# Mutating an antibody against a Rubellimicrobium DUF6894 protein

The target is a DUF6894 domain-containing protein from Rubellimicrobium: MPRYFFNIEGGPYAESADGTDLKGPEEARAAAVTLAGEMLKGIDGQFWGEPEWRLHVTDQQGATACTLPITGTMGGA

The starting antibody Fv, numbered sequentially along its heavy (H:) and light (L:) chains: VH: EVQLLESGGGLVQPGGSLRLSCAASGFPFRLFPMNWVRQAPGKGLEWVSSISSSGGSTYYADSLKGRFTISRDNSKNTLYLQMNSLRAEDTAVYYCARDLFNTPIIWGQGTLVTVSS VL: QSVLTQPPSASGTPGQRVTISCTGTSSLIGEGNYVSWYQQLPGTAPKLLIYGNRFRYSGVPNRFSGSKSGTSASLAISGLRSEDFADYYCGTYDSSERSDVFGGGTRLEIK

Predicted starting complex, target first:
Amino acid sequence: MPRYFFNIEGGPYAESADGTDLKGPEEARAAAVTLAGEMLKGIDGQFWGEPEWRLHVTDQQGATACTLPITGTMGGA
Amino acid sequence: EVQLLESGGGLVQPGGSLRLSCAASGFPFRLFPMNWVRQAPGKGLEWVSSISSSGGSTYYADSLKGRFTISRDNSKNTLYLQMNSLRAEDTAVYYCARDLFNTPIIWGQGTLVTVSS
Amino acid sequence: QSVLTQPPSASGTPGQRVTISCTGTSSLIGEGNYVSWYQQLPGTAPKLLIYGNRFRYSGVPNRFSGSKSGTSASLAISGLRSEDFADYYCGTYDSSERSDVFGGGTRLEIK
Repeated sequence: MPRYFFNIEGGPYAESADGTDLKGPEEARAAAVTLAGEMLKGIDGQFWGEPEWRLHVTDQQGATACTLPITGTMGGA
Repeated sequence: EVQLLESGGGLVQPGGSLRLSCAASGFPFRLFPMNWVRQAPGKGLEWVSSISSSGGSTYYADSLKGRFTISRDNSKNTLYLQMNSLRAEDTAVYYCARDLFNTPIIWGQGTLVTVSS
Repeated sequence: QSVLTQPPSASGTPGQRVTISCTGTSSLIGEGNYVSWYQQLPGTAPKLLIYGNRFRYSGVPNRFSGSKSGTSASLAISGLRSEDFADYYCGTYDSSERSDVFGGGTRLEIK
């Protein structure tokens, strides 16, 4: 089963050293959304005012399966 | 709701064996690395073992000296710890914890293991 | 013996601020390391308070804060309340050993 590596850039977590075995790139992209959701639930309102962070997913060869940039823009006050 | 429920603790004699289970619910278990962490009575937290989301990689504290085996069954959403050659110093509450990017973020309630003659 | 050093106890009075330290080597609390903090109320399991050095986990009151400088991390609790009586642990991930490392714990008493 192919292995995918989930790396955080700019976010509140260290990059993962261990990979996740998934069926292919479609499942890897779905997992990225799931993991990003867990991160967003944890950071809660502290998300606002932080720089953009990115979830970058690679396969065993280092090829990118997806990049999920996460940012927010507050409306006018 | 995310839940982790440990079971399988009890009283065992030195040299005995015990298998702990951690039943997981409320999240896609197969995507998350898992940990066992123990706490001897009146003592601090001690990491025991970790397992990758697939079960393909396992890691253990040096103090265990090959006596414990972590495993998981992703089809049953269950984490396991096989403990062999148990010693008095293994007496502790054993917690399972869900990892997120190298941080144990959600902890179960623990199961007590007592190793005594 | 823990390789992350915390004072064994701390105390404060209601309404005051207390700081709990956690120190280690540069390989455990250094530029590339993220520190977490856990609260363990009497008779209960640990609960995550702080992760990524300074972020409160969802549901944690904003009177809890974390910081890291050099090879030292701190948990600060402002506006102390009687329910803050607990043991507090710092934690890191040791990438070379692929292991979690916890401090020895600090018993916080509210006087």

All structures and binding effects here are computed predictions, with no laboratory measurement behind them.

## 1. H:R30F, H:S54E, H:L100F and L:F55K

Problem: H:Arg30 forms a salt bridge with target Glu27, H:Ser54 hydrogen-bonds to Asp21, H:Leu100 rests on Tyr13 and Glu38, and L:Phe55 contacts Pro12, Ile43 and Glu50. What happens when all four change?

Solution: The variant is expected to be a weaker binder than the starting design. Its placement on the target is uncertain, so no single mutation can be blamed.

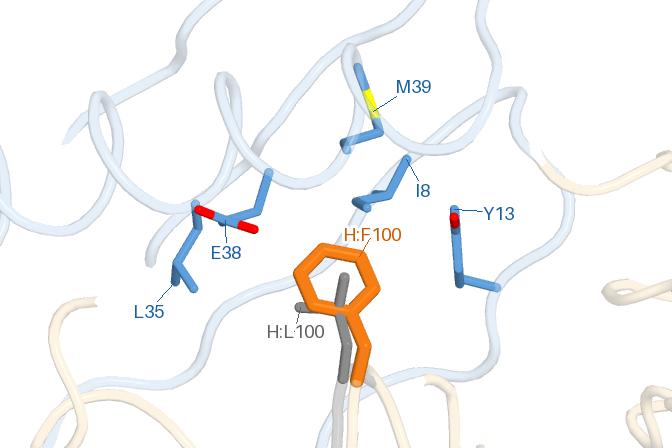
H:L100F near target Ile8, Tyr13, Glu38 and Met39, with the old side chain gray, the new one orange and target residues blue. Throughout, dashed lines are the polar contacts of just the one model drawn; the text counts only contacts that most of the models share.

## 2. H:G56S and L:F55R

Problem: H:Gly56 has no stable target contact, while L:Phe55 lies against Pro12, Ile43 and Glu50. How do polar replacements fare?

Solution: Binding is predicted to weaken. H:Ser56 hydrogen-bonds to target Arg3, and L:Arg55 pairs with Glu50 but leaves Ile43. The contacts alone do not explain the decline.

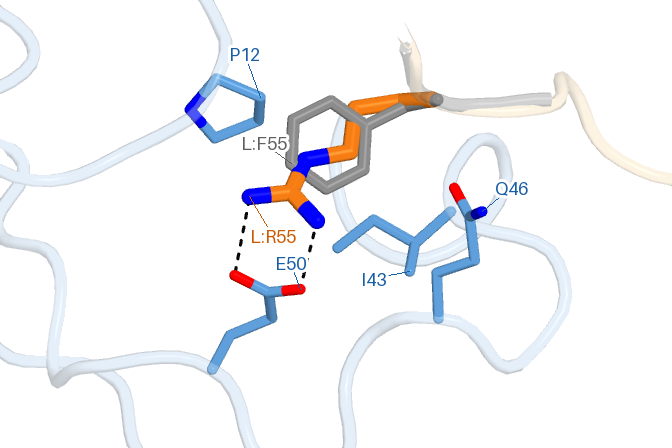
L:F55R beside target Pro12, Ile43 and Glu50.

## 3. H:L100K and L:R56Y

Problem: H:Leu100, in CDR-H3, contacts target Tyr13 and Glu38, and the L:Arg56 backbone hydrogen-bonds to Gln46. Do lysine and tyrosine suit these spots?

Solution: This is expected to be a much weaker binder, with no reliable docking position. Despite the acidic Glu38 nearby, lysine may be a poor match for partly hydrophobic surroundings.

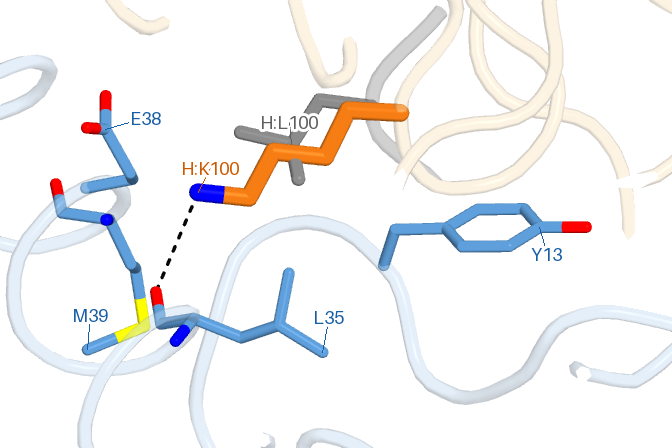
H:L100K among target Tyr13, Leu35, Glu38 and Met39.

## 4. H:S53D and L:S58G

Problem: H:Ser53 hydrogen-bonds to target Thr20, and L:Ser58 bonds to Asp44 and the Gly42 backbone. What does replacing both serines do?

Solution: A weaker binder is expected. H:Asp53 still bonds to Thr20, but L:Gly58 keeps only the backbone link. Losing Asp44 may be the cost, although H:Pro28 also leaves Thr34.

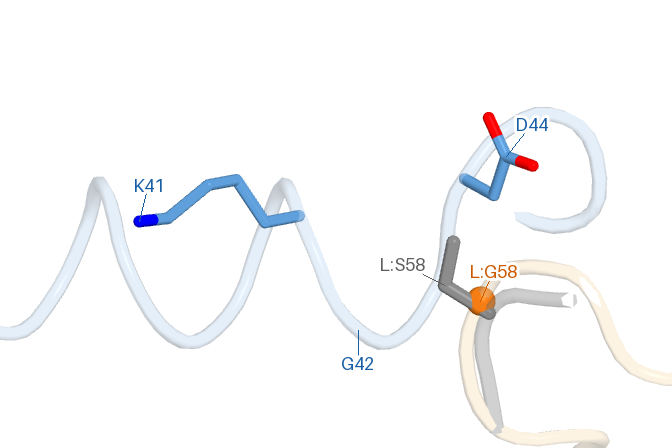
L:S58G next to target Lys41, Gly42 and Asp44.

## 5. H:F32L, H:S54E, H:L100F and H:T103I

Problem: H:Phe32 lies on target Leu35 and Glu38, H:Ser54 bonds to Asp21, H:Leu100 meets Tyr13 and Glu38, and H:Thr103 grazes Tyr13. How does this combination fare?

Solution: It is expected to be a stronger binder, and all four mutations carry forward. H:Phe100 adds Ile8 and Met39 to its partners, H:Ile103 settles on Tyr13, and H:Leu32 keeps Leu35. H:Glu54 forms a salt bridge with Arg3, despite sitting near the like-charged Asp21.

Fuller hydrophobic packing plausibly helps. Yet H:L100F and H:S54E were also in variant 1, so the accompanying mutations matter.

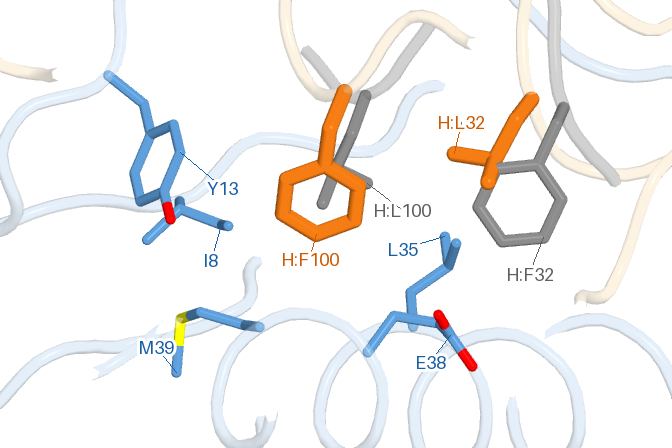
H:L100F and H:F32L with target Ile8, Tyr13, Leu35, Glu38 and Met39.

## 6. H:P28T and L:F55R

Problem: In the best design so far, H:Pro28 rests on the target's helical Thr34 and Glu38, and L:Phe55 on Pro12, Gln46 and Trp53. Can both rings be exchanged?

Solution: The prediction is a much weaker binder. The model cannot settle on a complex, leaving the cause unclear.

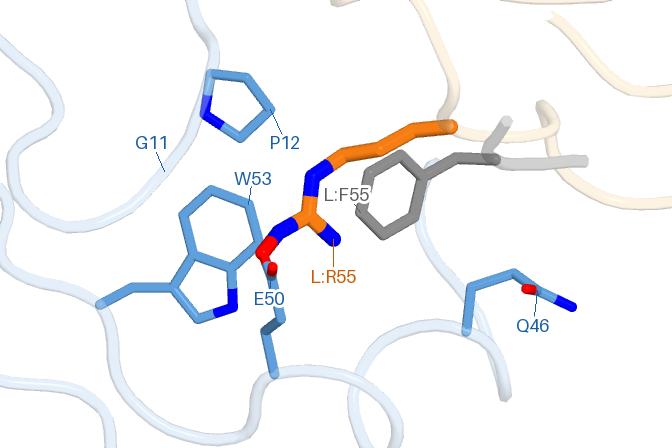
L:F55R near target Pro12, Gln46, Glu50 and Trp53.

## 7. H:F101I and L:Y57K

Problem: H:Phe101 nestles against target Phe6, Asn7, Ile8 and Tyr13, while L:Tyr57 covers Gly42. What follows from replacing these aromatics?

Solution: Expected binding drops sharply, and no dependable pose emerges. Isoleucine may be too short to fill the broad site of H:Phe101, though the lysine could contribute.

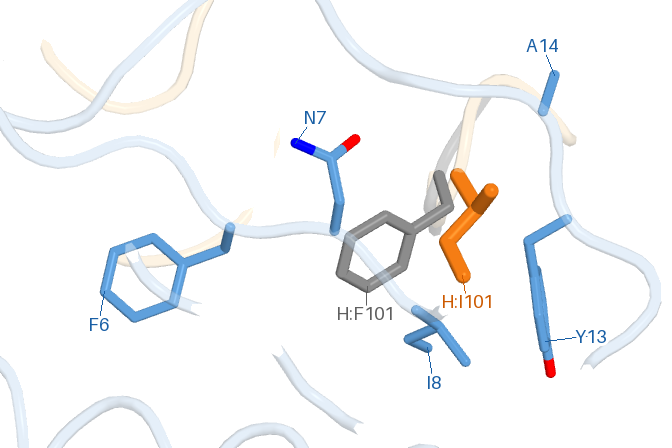
H:F101I, overlaid on the earlier design's pose, with target Phe6, Asn7, Ile8 and Tyr13.

## 8. H:Y59I and L:G52S

Problem: H:Tyr59 hydrogen-bonds to target Asp18, and L:Gly52 just brushes Pro12. What do isoleucine and serine bring?

Solution: They give what is expected to be a much weaker binder. L:Ser52 presses on Pro12, but H:Ile59 has no lasting contact, H:Ser52 leaves Asp18 and H:Phe100 leaves Ile8. The lost hold on Asp18 may matter, as may crowding at Pro12.

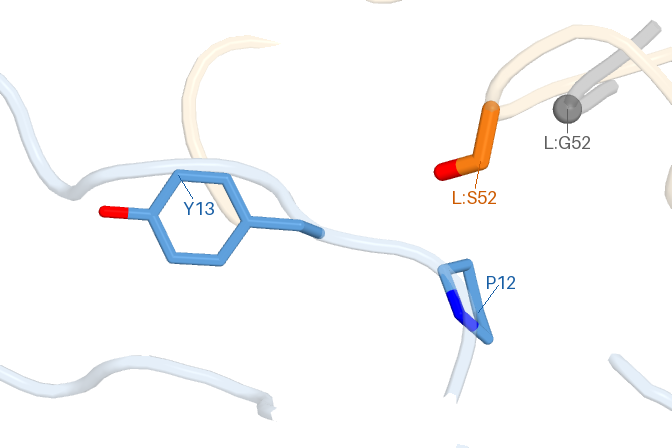
L:G52S beside target Pro12 and Tyr13.

## 9. H:L31E and L:F55L

Problem: H:Leu31 sits on the target helix at Ala31, Thr34 and Leu35, and L:Phe55 contacts Pro12, Gln46 and Trp53. How do glutamate and leucine compare?

Solution: Far weaker binding is predicted, without a trustworthy pose. Burying a charge against that largely nonpolar helix face is a likely penalty, though it is not tested alone.

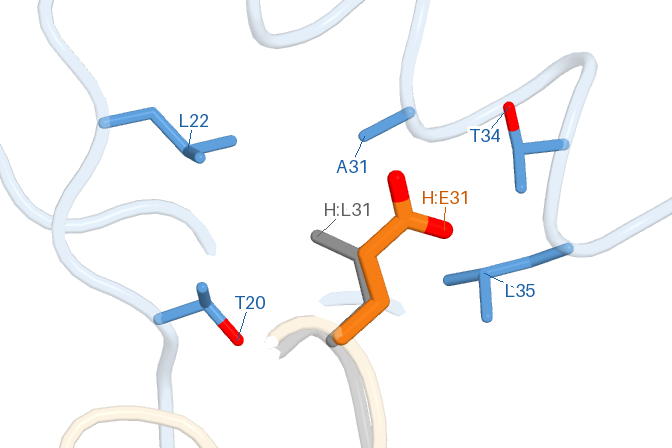
H:L31E, overlaid on the earlier design's pose, with target Ala31, Thr34 and Leu35.

## 10. H:L32Y and L:Y57K

Problem: H:Leu32 touches target Leu35, and L:Tyr57 lies over Gly42. What if one position gains a ring and the other loses one?

Solution: Binding is expected to stay about the same, and neither mutation is kept. H:Tyr32 retains Leu35, L:Lys57 only skims Gly42, and H:Pro28 and H:Leu31 shed some helix contacts. Lysine seems tolerable here, pointing to H:F101I as the main trouble in variant 7.

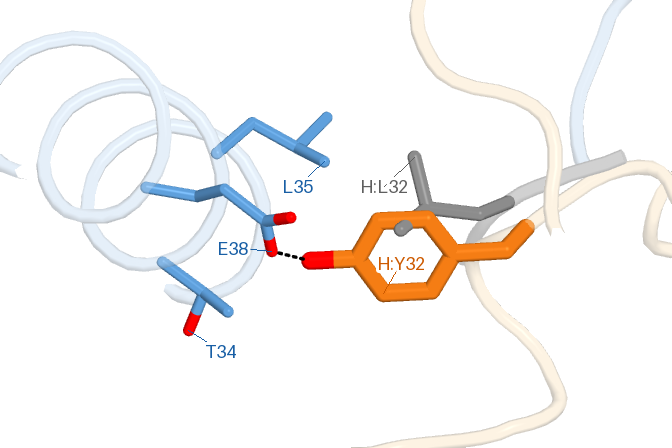
H:L32Y against target Thr34, Leu35 and Glu38.

## 11. H:I105D and L:F55R

Problem: H:Ile105 makes no consistent target contact, while L:Phe55 meets Pro12, Gln46 and Trp53. What do two new charges do?

Solution: The result is expected to be a stronger binder and becomes the best design so far. L:Arg55 keeps Pro12 and Trp53 and adds a salt bridge to Glu50, while H:Asp105 stays off the target.

Arginine offers both packing surface and charge, but it also appeared in variants 2 and 6. Any benefit seems to depend on context, and H:Asp105 may act indirectly.

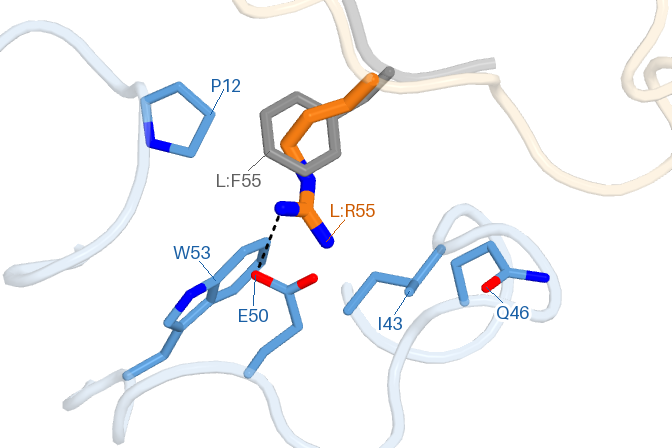
L:F55R with target Pro12, Glu50 and Trp53.

## 12. H:R98Y, H:N102I, L:G52W and L:R55K

Problem: H:Arg98 pairs with target Glu38, and L:Arg55 with Glu50. H:Asn102 grazes Ala14 and Glu15, and L:Gly52 grazes Pro12. How does the interface take these four substitutions?

Solution: A much weaker binder is expected, and its position is unresolved. Removing the Glu38 salt bridge and forcing tryptophan into a glycine's space are both plausible causes.

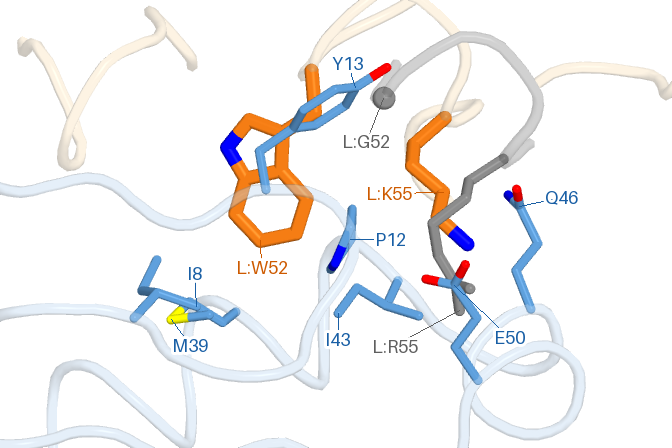
L:R55K and L:G52W near target Pro12, Tyr13, Ile43 and Glu50.

## 13. H:F100M and L:Y57D

Problem: H:Phe100 spans target Ile8, Tyr13, Glu38 and Met39, and L:Tyr57 rests on Gly42. Can methionine and aspartate stand in?

Solution: Predicted binding is weaker. H:Met100 holds only Glu38 and Met39, and L:Asp57 hardly reaches Gly42. A flexible chain probably covers this site less well than a flat ring.

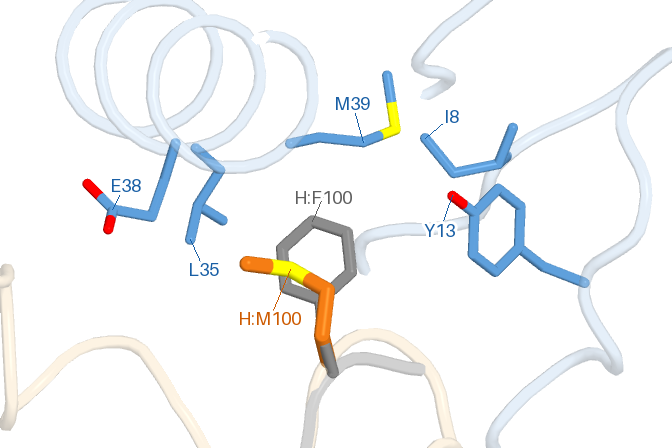
H:F100M among target Ile8, Tyr13, Glu38 and Met39.

## 14. H:F100L, L:Y51M, L:R55Q and L:Y57L

Problem: H:Phe100 bridges target Ile8, Tyr13, Glu38 and Met39. Framework L:Tyr51 touches Pro12, L:Arg55 engages Pro12, Trp53 and Glu50, and L:Tyr57 covers Gly42. What do smaller side chains do here?

Solution: The variant is expected to be a much weaker binder. H:Leu100 misses Ile8 and Tyr13, L:Met51 shifts to Ile43, and L:Gln55 makes only glancing contacts, though L:Leu57 keeps Gly42. Thinner packing and the missing salt bridge likely add up.

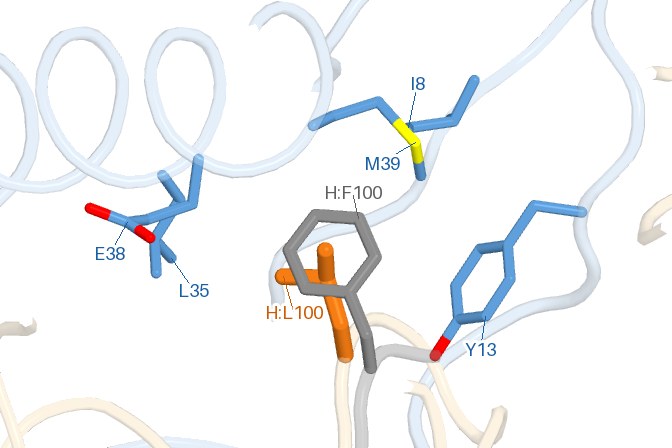
H:F100L with target Ile8, Tyr13, Glu38 and Met39.

## 15. H:Y59T and H:F100S

Problem: H:Tyr59 bonds to target Asp18, and H:Phe100 contacts Ile8, Tyr13, Glu38 and Met39. Can short hydroxyl side chains serve instead?

Solution: The model expects a weaker binder. H:Thr59 falls short of the target, and H:Ser100 merely brushes Met39. Both probably lack the reach of the rings they replace.

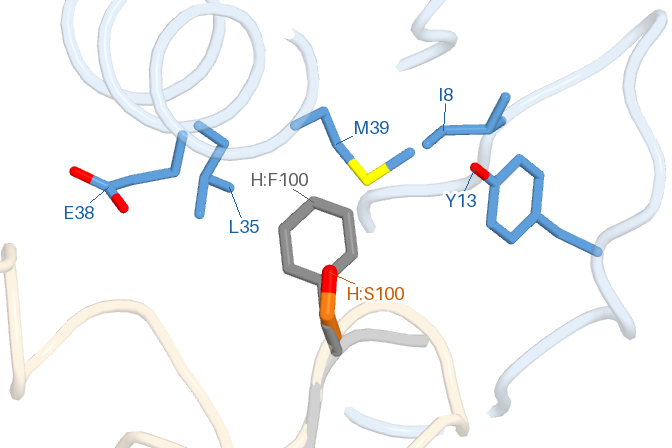
H:F100S near target Ile8, Tyr13, Glu38 and Met39.

## 16. H:F101D and L:Y51F

Problem: H:Phe101 lies against target Phe6, Asn7, Ile8 and Tyr13, and L:Tyr51 against Pro12. What comes of adding a carboxylate and removing a hydroxyl?

Solution: Binding is expected to be much weaker. H:Asp101 bonds to the Ala14 backbone but loses Phe6 and Asn7, while L:Phe51 moves to Tyr13 and Ile43. One hydrogen bond probably cannot repay placing a charge in a hydrophobic site.

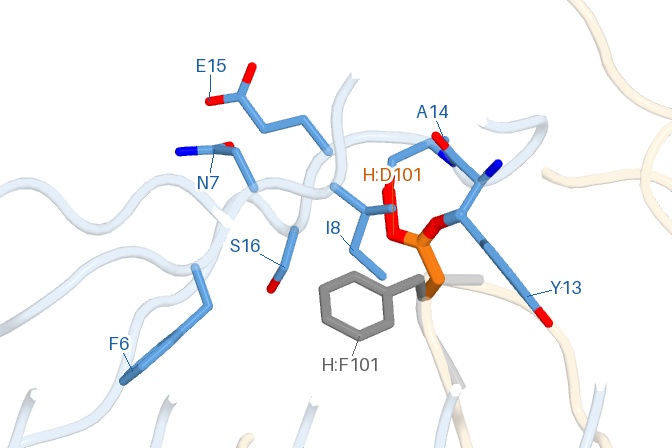
H:F101D with target Phe6, Ile8, Tyr13 and Ala14.

## 17. H:P28Y and H:S52G

Problem: H:Pro28 contacts target Thr34 and Glu38, and H:Ser52 rests on Asp18. How does enlarging one and trimming the other play out?

Solution: This pair is expected to make a weaker binder. H:Tyr28 keeps only Thr34, H:Gly52 scarcely touches Asp18, and H:Tyr59 loses its bond to that aspartate. A looser grip on Asp18 would fit variants 8 and 15 too.

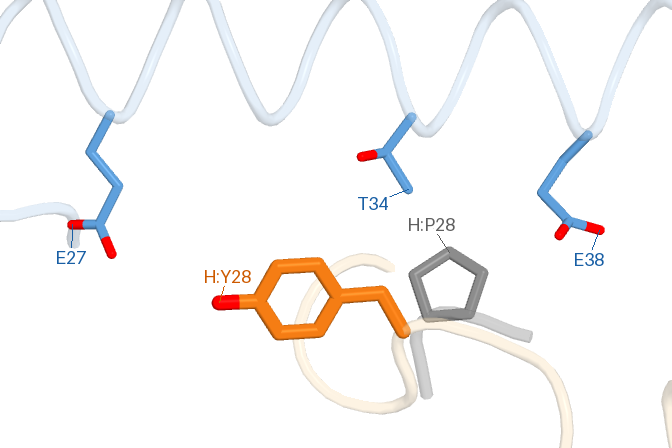
H:P28Y beside target Glu27, Thr34 and Glu38.

## 18. H:P28N and H:N102G

Problem: H:Pro28 sits on target Thr34 and Glu38, while H:Asn102 skims Ala14 and Glu15. What do asparagine and glycine change?

Solution: A stronger binder is expected, and both mutations are kept. The new residues make only faint contacts, H:Asn28 with Thr34 and H:Gly102 with Ala14. However, H:Phe101 gains a backbone hydrogen bond to Ala14, L:Tyr93 meets Ala14, and L:Arg55 bonds to the Gln46 backbone. Glycine may let CDR-H3 settle closer, though its effect is not isolated.

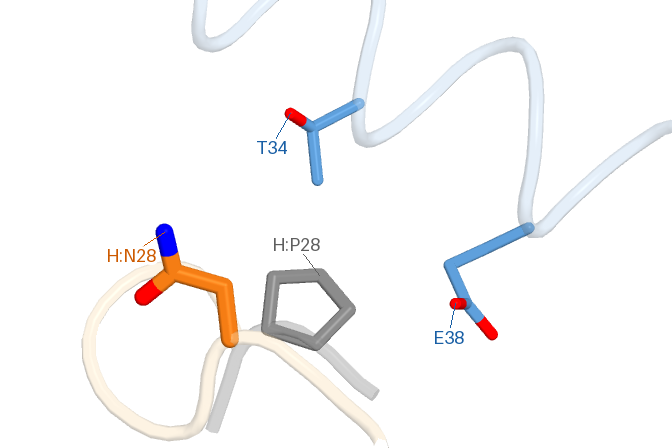
H:P28N next to target Thr34 and Glu38.

## What this target wants from a binder

Variant 18 is the best overall, with a confidently modelled interface, and is expected to be a much stronger binder than the start. It carries H:P28N, H:F32L, H:S54E, H:L100F, H:N102G, H:T103I, H:I105D and L:F55R.

Its sequence is: VH: EVQLLESGGGLVQPGGSLRLSCAASGFNFRLLPMNWVRQAPGKGLEWVSSISSEGGSTYYADSLKGRFTISRDNSKNTLYLQMNSLRAEDTAVYYCARDFFGIPDIWGQGTLVTVSS VL: QSVLTQPPSASGTPGQRVTISCTGTSSLIGEGNYVSWYQQLPGTAPKLLIYGNRRRYSGVPNRFSGSKSGTSASLAISGLRSEDFADYYCGTYDSSERSDVFGGGTRLEIK

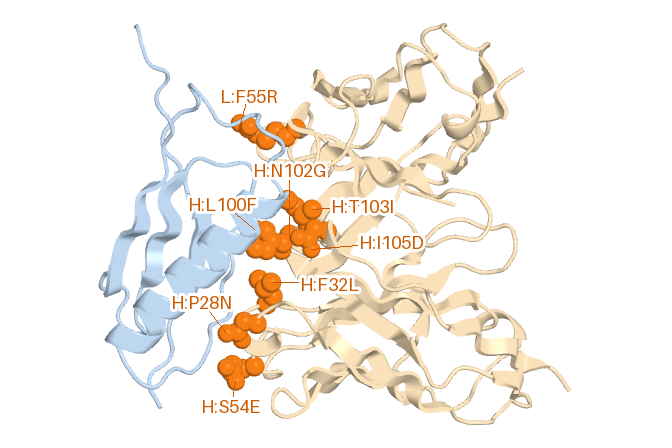
The final complex, with the target pale blue, the binder pale orange and side chains that differ from the start as orange spheres.

The predictions favor a hydrophobic center: phenylalanines at H:100 and H:101 over target Phe6, Ile8, Tyr13 and Met39, flanked by H:Ile103 and a flexible H:Gly102. H:Leu31 and H:Leu32 cover the helix around Leu35, with tyrosine also tolerated at H:32.

Around that center, they favor arginines facing acids: H:Arg98 at Glu38, L:Arg54 and L:Arg55 at Glu50, and L:Arg98 at Asp18. Serines in CDR-H2 hold Asp18 and Thr20, and L:Ser58 bonds to the backbone at Lys41 and Gly42.

The predictions disfavor charges at H:31, H:100 and H:101, smaller replacements for the central phenylalanines, shortening H:Tyr59 and enlarging L:Gly52. Every variant combines mutations, so these preferences remain inferences, and L:F55R shows how differently one mutation can fare in different company.